The target is a DUF3168 domain-containing protein from an unclassified Chelatococcus.

Target sequence: MEVTHALQAAAVAALKASPAVTALVAGRVLDRVPDKTAFPYVNLSGFQLIQDDADCIDGAEIFFDVHVWSRTVARTESADIAGAVREVLHKATLLLTDAELTELEHRDTRYMRDPDGVTNHAVVTFRALIEAL

Starting minibinder sequence: REFTEEDFYRLLREIGSPYDDDDLREYARALADFLRNGPSAESLAFFRRQFPAEGLPDDGSVEAIAREHAEYFRDRLRRLQ

Backbone model:
């Protein structure tokens, strides 16, 4: 299994298994968002493999984002979801198929109001170090 | 590095943005135009249209929102390069 797919599958599974996350978004942890998806939801995307290691055997550095989409009057919901996502994934020990996750680190959380004035968008960015087995 | 309207459109689709397709293309065009030409009537038009009439901010606020979004998505595209 390609290491990016293995990481994505494990991250989705961990988020779906979290009571804190599911209390906020139910099962709406998505890798591809259907049209008219109900709010709130999260979407994993932007998986970027950064590595032709000159020095490392089989090492990979992967960045990805968890996008939080919410429509409430206050930013509280999107902040709660972003916090729950961070708690699940930061320094998590995820089991990957045919690969070993050696580091998973929260890098940044950014909050923005979408141009429609009513959608709250949070971006939770992670960095992973992975070794293929 | 100069990113195209199509680059922003694909990114907006990938991140699960809730806009319909016509609005996504206008959003992408506005982002690309803002980064190429800076704030102008054209590059701010999409952002200005999204606010209700009684809640419309002054031009400075619309420009700040447009800049925040343009810089965020440009930085995001740079990371993916």
């Amino acid at each position: 299994m390609e290491v990016t797919h293995a990481l994505q599958a494990a991250a989705v599974a961990a988020l779906k298994a979290s009571p804190a996350v599911t209390a906020l978004v139910a099962g709406r942890v998505l890798d591809r968002v259907p049209d008219k998806t109900a709010f709130p939801y999260v979407n994993l995307s932007g998986f970027q493999l950064i590595q032709d290691d000159a020095d490392c055997i089989d090492g990979a550095e992967i960045f990805f984002d968890v996008h939080v989409w919410s429509r409430t009057v206050a930013r509280t919901e999107s902040a709660d979801i972003a916090g729950a996502v961070r708690e699940v994934l930061h320094k998590a020990t995820l089991l990957l198929t045919d690969a070993e996750l050696t580091e998973l680190e929260h890098r940044d959380t950014r909050y923005m109001r979408d141009p429609d004035g009513v959608t709250n968008h949070a971006v939770v960015t992670f960095r992973a170090l992975i070794e293929a087995l | 590095r100069e990113f195209t309207e199509e680059d922003f459109y694909r990114l907006l689709r990938e991140i699960g943005s809730p806009y319909d397709d016509d609005d996504l293309r206008e959003y992408a065009r506005a982002l690309a135009d803002f980064l190429r030409n800076g704030p102008s009537a054209e590059s701010l038009a999409f952002f200005r249209r999204q606010f209700p009439a009684e809640g419309l901010p002054d031009d400075g606020s619309v420009e700040a929102i447009a800049r925040e979004h343009a810089e965020y998505f440009r930085d995001r595209l740079r990371r993916l390069q």

All structures described here are predictions, and every effect on binding is computed from them rather than measured.

## Step 1: Position 51

Mutating the binder's loop residue Phe51 to Tyr leaves the calculation essentially indifferent. Phe51 has no persistent contact with the target, whereas the tyrosine lies along target Arg113, Asp114, Pro115 and Gly117 and hydrogen-bonds to the backbone of Arg113 and Asp114. Binder Glu14 meanwhile loses its hold on target Ser45 and Gly46, which may cancel the gain. The starting design remains the current lead.

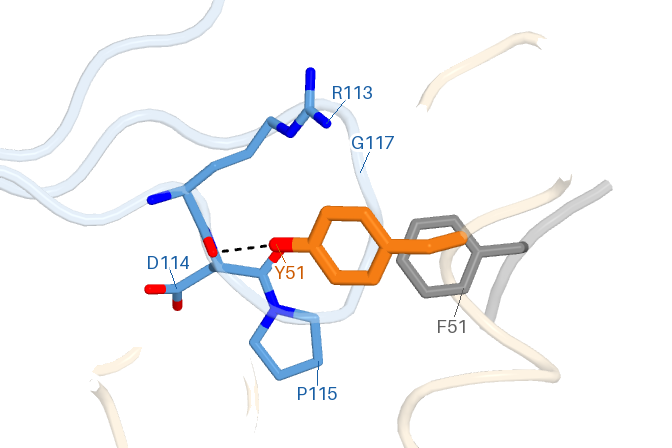
Phe51 to Tyr beside target Arg113, Asp114, Pro115 and Gly117, with the old side chain gray, the new one orange and target residues blue. Dashes in these pictures mark polar contacts in a single prediction; the discussion ignores those that don't recur across predictions.

## Step 2: Positions 15 and 81

Ile15 to Arg, combined with Gln81 to Arg, is disfavored by the calculation. Ile15, in the binder's first helix, rests against target His67 and Trp69, while the terminal Gln81 has no stable contact. The variant cannot be placed reliably on the target. A charge beside those rings is a plausible cause, although the pair does not separate the two effects.

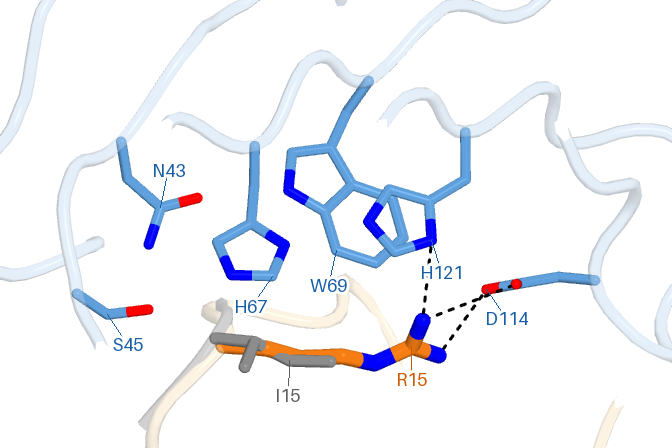
Ile15 to Arg, with target Asn43, His67, Trp69 and His121.

## Step 3: Positions 27 and 69

The calculation disfavors Tyr27 to Phe together with His69 to Ala. Binder Tyr27, in the second helix, touches target Pro115. Binder His69, in the fourth, contacts Asp114 and Pro115 and hydrogen-bonds to the backbone of Arg113. No dependable binding mode emerges for the variant. Alanine cannot supply histidine's side-chain bond, but the missing tyrosine hydroxyl may also matter.

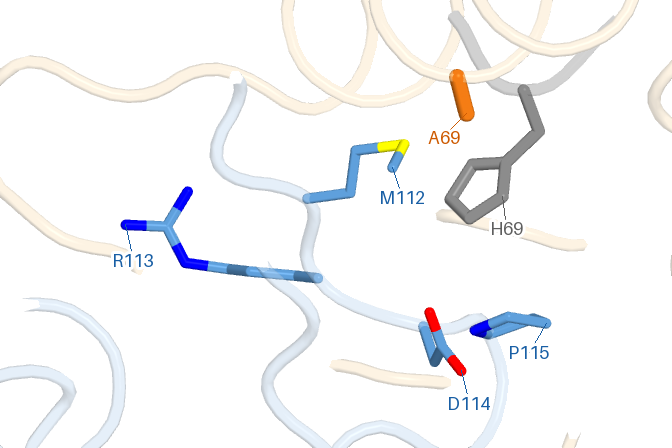
His69 to Ala, with target Met112, Arg113, Asp114 and Pro115.

## Step 4: Positions 14 and 51

Glu14 to Ser with Phe51 to Arg is strongly favored by the calculation and becomes the current lead. Glu14, in the first helix, contacts target Ser45 and bonds to the backbone of Gly46; serine only grazes Asn43 and Ser45. Arg51 brushes target Pro115 and Asp116. Such light contacts do not explain so large a gain. The smaller serine may let the helix settle, and arginine may complement the negative Asp116, but neither can be credited alone.

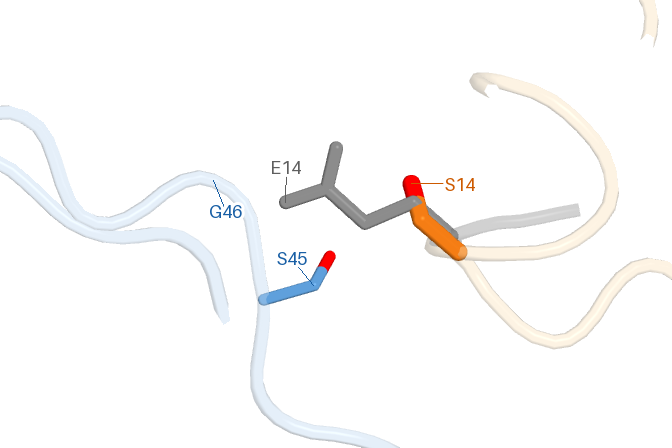
Glu14 to Ser, with target Ser45 and Gly46.

## Step 5: Position 68

Changing Glu68 to Gly is disfavored. In the binder's fourth helix, the glutamate leans against target Met112, whereas glycine keeps only a faint contact with Arg110. Removing the side chain probably uncovers the methionine, and glycine's flexibility may also weaken the helix.

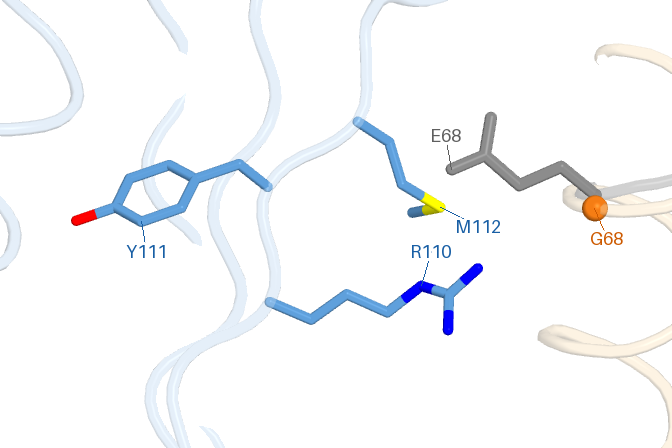
Glu68 to Gly, with target Arg110, Tyr111 and Met112.

## Step 6: Positions 15 and 79

Ile15 to Tyr and Arg79 to Tyr are jointly disfavored by the calculation. Tyr15 contacts target His67 and His121 and makes a backbone hydrogen bond to Asn43, but gives up isoleucine's interactions with Trp69. In the fourth helix, Tyr79 meets target Phe63 in place of Arg79's backbone bond to Gln48. Binder Leu80 shifts from Gly46 to Gln48, and Glu68 leaves Met112. The bulky rings seem to rearrange the interface without improving it.

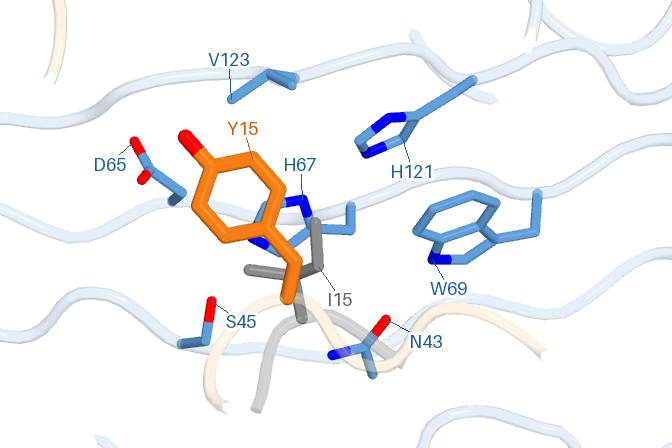
Ile15 to Tyr, with target Asn43, His67, Trp69 and His121.

## Step 7: Position 72

Tyr72 to His makes no appreciable difference to the calculation, and the current lead stands. Both rings, projecting from the fourth helix, lie against target Arg110 and Met112. Histidine adds a hydrogen bond to Arg110, but binder Glu68 loses contact with Met112, so gain and loss may balance.

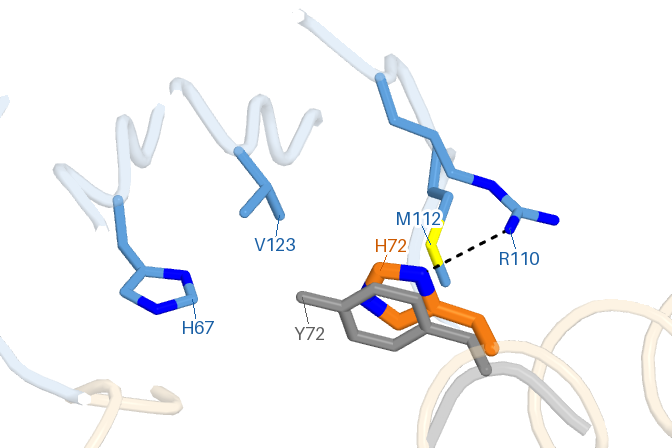
Tyr72 to His, with target His67, Arg110, Met112 and Val123.

## Step 8: Positions 15 and 50

The pairing of Ile15 to Asn with Gln50 to Tyr is disfavored. Asn15 bonds through its backbone to target Asn43 and Trp69 and still touches His67, but no longer packs against Trp69. Tyr50, in the third helix, extends glutamine's contact with target Pro115 to Asp116. Binder Arg76 and Arg79 gain hydrogen bonds to Thr125 and the Gly46 backbone, respectively, while Glu68 loses Met112. The added polar interactions may not repay the lost nonpolar contact.

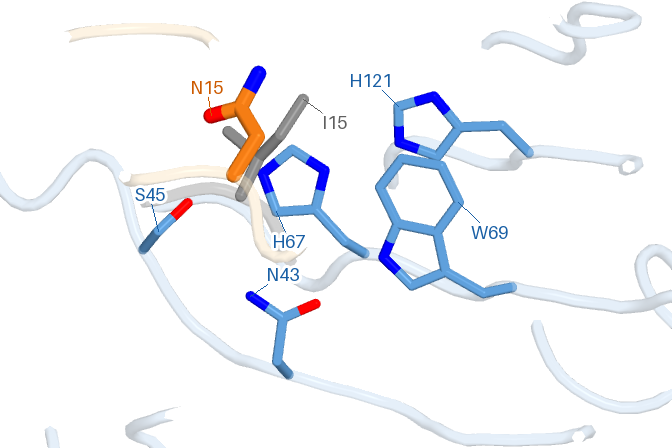
Ile15 to Asn, with target Asn43, His67, Trp69 and His121.

## Step 9: Position 15

On its own, Ile15 to Arg is strongly disfavored by the calculation. Isoleucine's fit against target His67 and Trp69 gives way to a complex with no reliable arrangement. This mutation alone is therefore enough to disrupt the prediction, presumably because a long, charged side chain is ill suited to a site that accommodates a compact hydrophobic one.

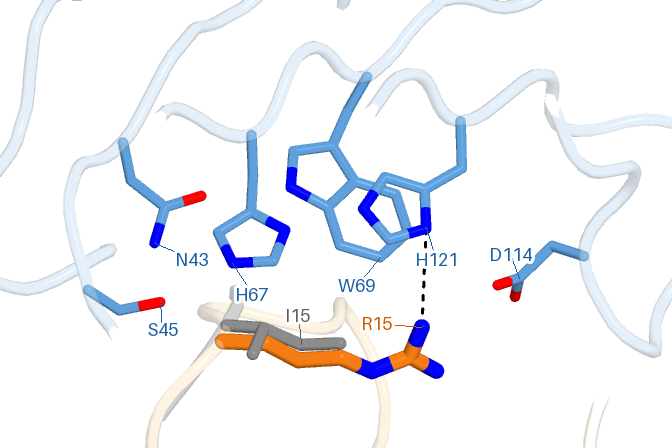
Ile15 to Arg, with target Ser45, His67, Trp69 and Asp114.

## Step 10: Positions 51 and 56

Reverting Arg51 to Phe while mutating Leu56 to Tyr is disfavored. Phe51 lies against target Pro115 and Gly117, but lacks arginine's slight contact with Asp116. In the same binder loop, Leu56 touches target Gly117 and Val118, whereas tyrosine finds no lasting partner. Either the lost charge or the lost leucine contact could be responsible.

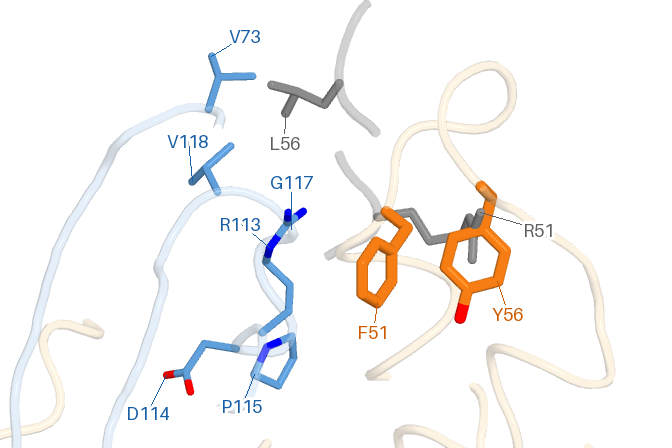
Arg51 to Phe and Leu56 to Tyr, with target Pro115, Gly117 and Val118.

## Step 11: Positions 14 and 15

The calculation strongly disfavors Ser14 to Glu combined with Ile15 to Arg. The current lead meets target Asn43, Ser45, His67 and Trp69 through these positions, but the variant's placement is uncertain. Because Arg15 has this effect by itself, the step says little about restoring the glutamate.

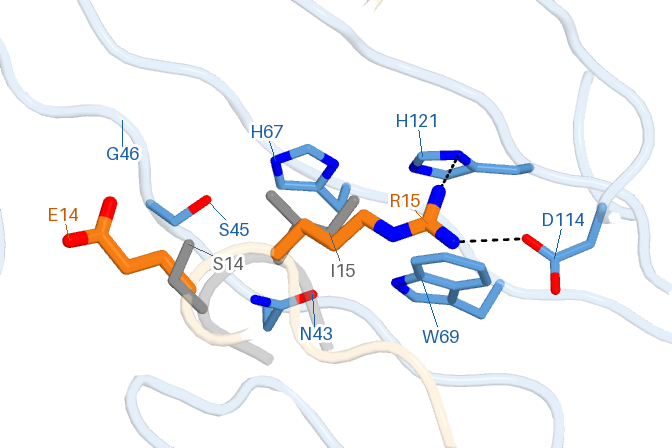
Ser14 to Glu and Ile15 to Arg, with target Asn43, Ser45, His67 and Trp69.

## Step 12: Position 51

Arg51 to Val is disfavored by the calculation. Valine still skims target Pro115 but does not reach Asp116, and binder Arg13 now sits near the similarly charged target Arg32. This single mutation suggests that arginine contributes more than its sparse contacts imply, perhaps through attraction to Asp116.

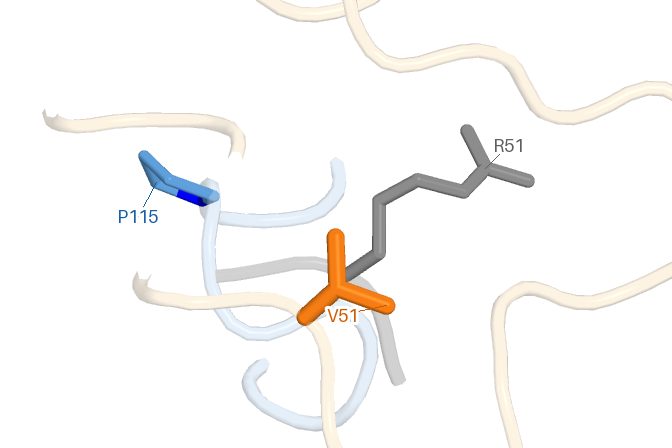
Arg51 to Val, with target Pro115.

## Step 13: Positions 14 and 16

Ser14 to Tyr with Gly16 to Glu is heavily disfavored. Gly16, in the loop after the first helix, makes backbone hydrogen bonds to target Tyr41 and Asn43, and Ser14 lightly touches Asn43 and Ser45. The variant has no trustworthy position on the target. Both mutations add bulk where the binder backbone approaches closely, so crowding from either is plausible.

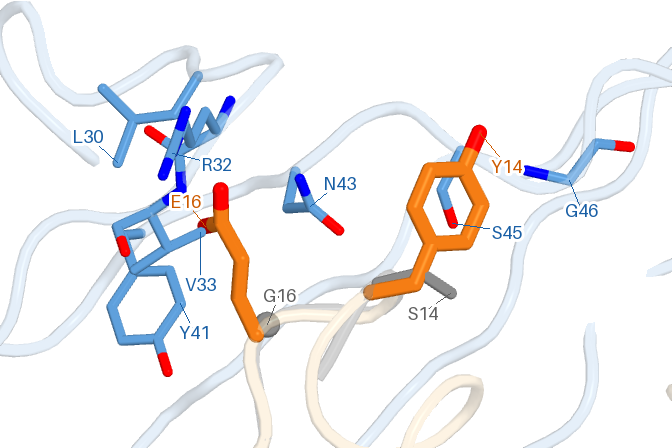
Ser14 to Tyr and Gly16 to Glu, laid onto the earlier design's pose, with target Arg32, Tyr41, Asn43 and Ser45.

## Step 14: Positions 15 and 50

Ile15 to Arg, now with Gln50 to Arg, is strongly disfavored by the calculation. The original residues contact target His67 and Trp69, and Pro115, respectively, but the variant cannot be positioned with confidence. Arg15 suffices to explain this, leaving the effect of Arg50 unresolved.

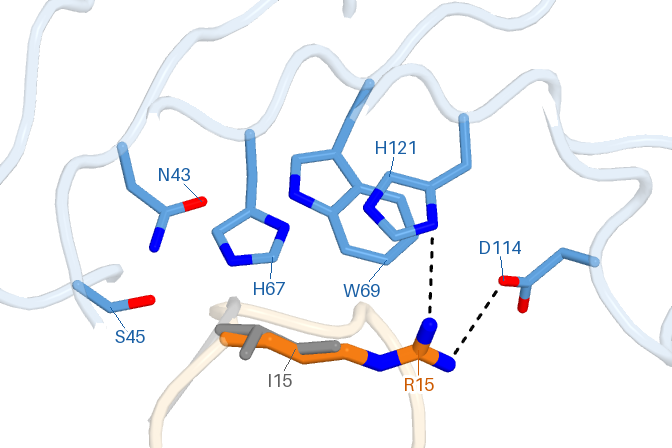
Ile15 to Arg, with target Asn43, His67, Trp69 and His121.

## Step 15: Position 79

The calculation favors Arg79 to Gln, which is carried into the current lead. Both residues make the same backbone hydrogen bond to target Gln48, so the contacts do not account for the improvement. A shorter, neutral side chain may simply be easier to accommodate at the end of the fourth helix.

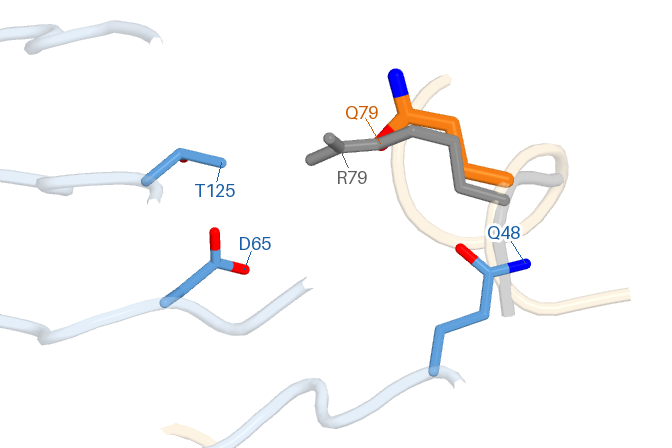
Arg79 to Gln, with target Gln48, Asp65 and Thr125.

## Step 16: Positions 13 and 19

Arg13 to Phe and Tyr19 to Phe are together favored by the calculation, and both enter the current lead. Arg13, in the first helix, has no consistent contact, whereas Phe13 lightly touches target Arg32. In the following loop, Phe19 keeps tyrosine's contact with target Pro115 but loses its hydrogen bond to the Asp116 backbone. Removing a positive charge near Arg32 may help, although the two contributions are not separated.

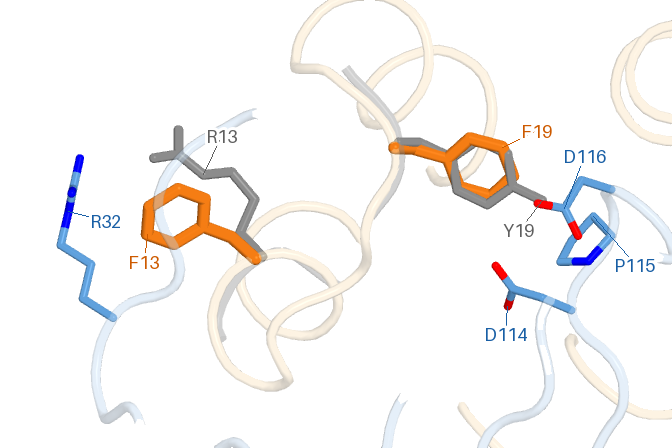
Arg13 to Phe and Tyr19 to Phe, with target Arg32, Asp114, Pro115 and Asp116.

## The resulting design

The best design overall carries Arg13 to Phe, Glu14 to Ser, Tyr19 to Phe, Phe51 to Arg and Arg79 to Gln. The calculation strongly favors it over the starting design and predicts its interface with confidence.

Final sequence: REFTEEDFYRLLFSIGSPFDDDDLREYARALADFLRNGPSAESLAFFRRQRPAEGLPDDGSVEAIAREHAEYFRDRLRQLQ

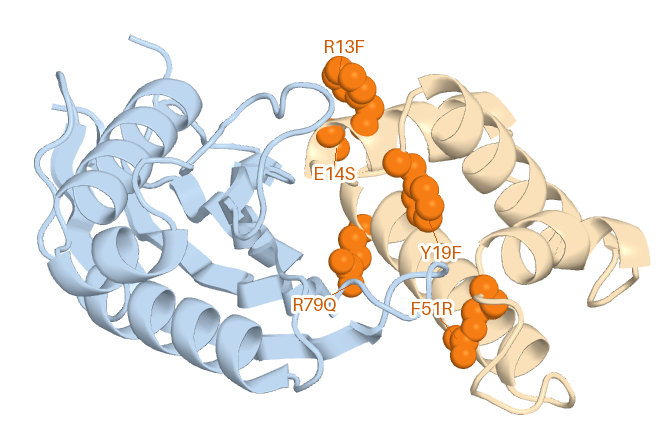
The whole final complex, with the target pale blue, the binder pale orange and side chains that differ from the start as orange spheres.

## What the target asks of a binder

The predictions favor a compact hydrophobic residue, here Ile15, against target His67 and Trp69. Small neighbors, Ser14 and Gly16, accompany backbone hydrogen bonds to target Asn43 and Tyr41, while binder Ser17 and Pro18 help cover Trp69. Target Pro115 is surrounded by a largely aromatic group comprising binder Phe19, Tyr27, Phe46, Phe47, Gln50 and His69, the last also bonding to the Arg113 backbone.

Along the fourth helix, either tyrosine or histidine at position 72 suits target Arg110 and Met112. Binder Arg76 forms a salt bridge with Asp65 and bonds to the Gly46 backbone, with Leu80 resting alongside. At the margins, the predictions prefer arginine to valine at position 51, glutamine to arginine at 79, and phenylalanines at 13 and 19 as a pair.

They weigh most clearly against arginine at position 15, and also against glycine at 68 and enlarging 14 and 16 together. Extra hydrogen bonds do not reliably improve predicted binding, and preserving the fit against Trp69 and around Pro115 appears to matter more.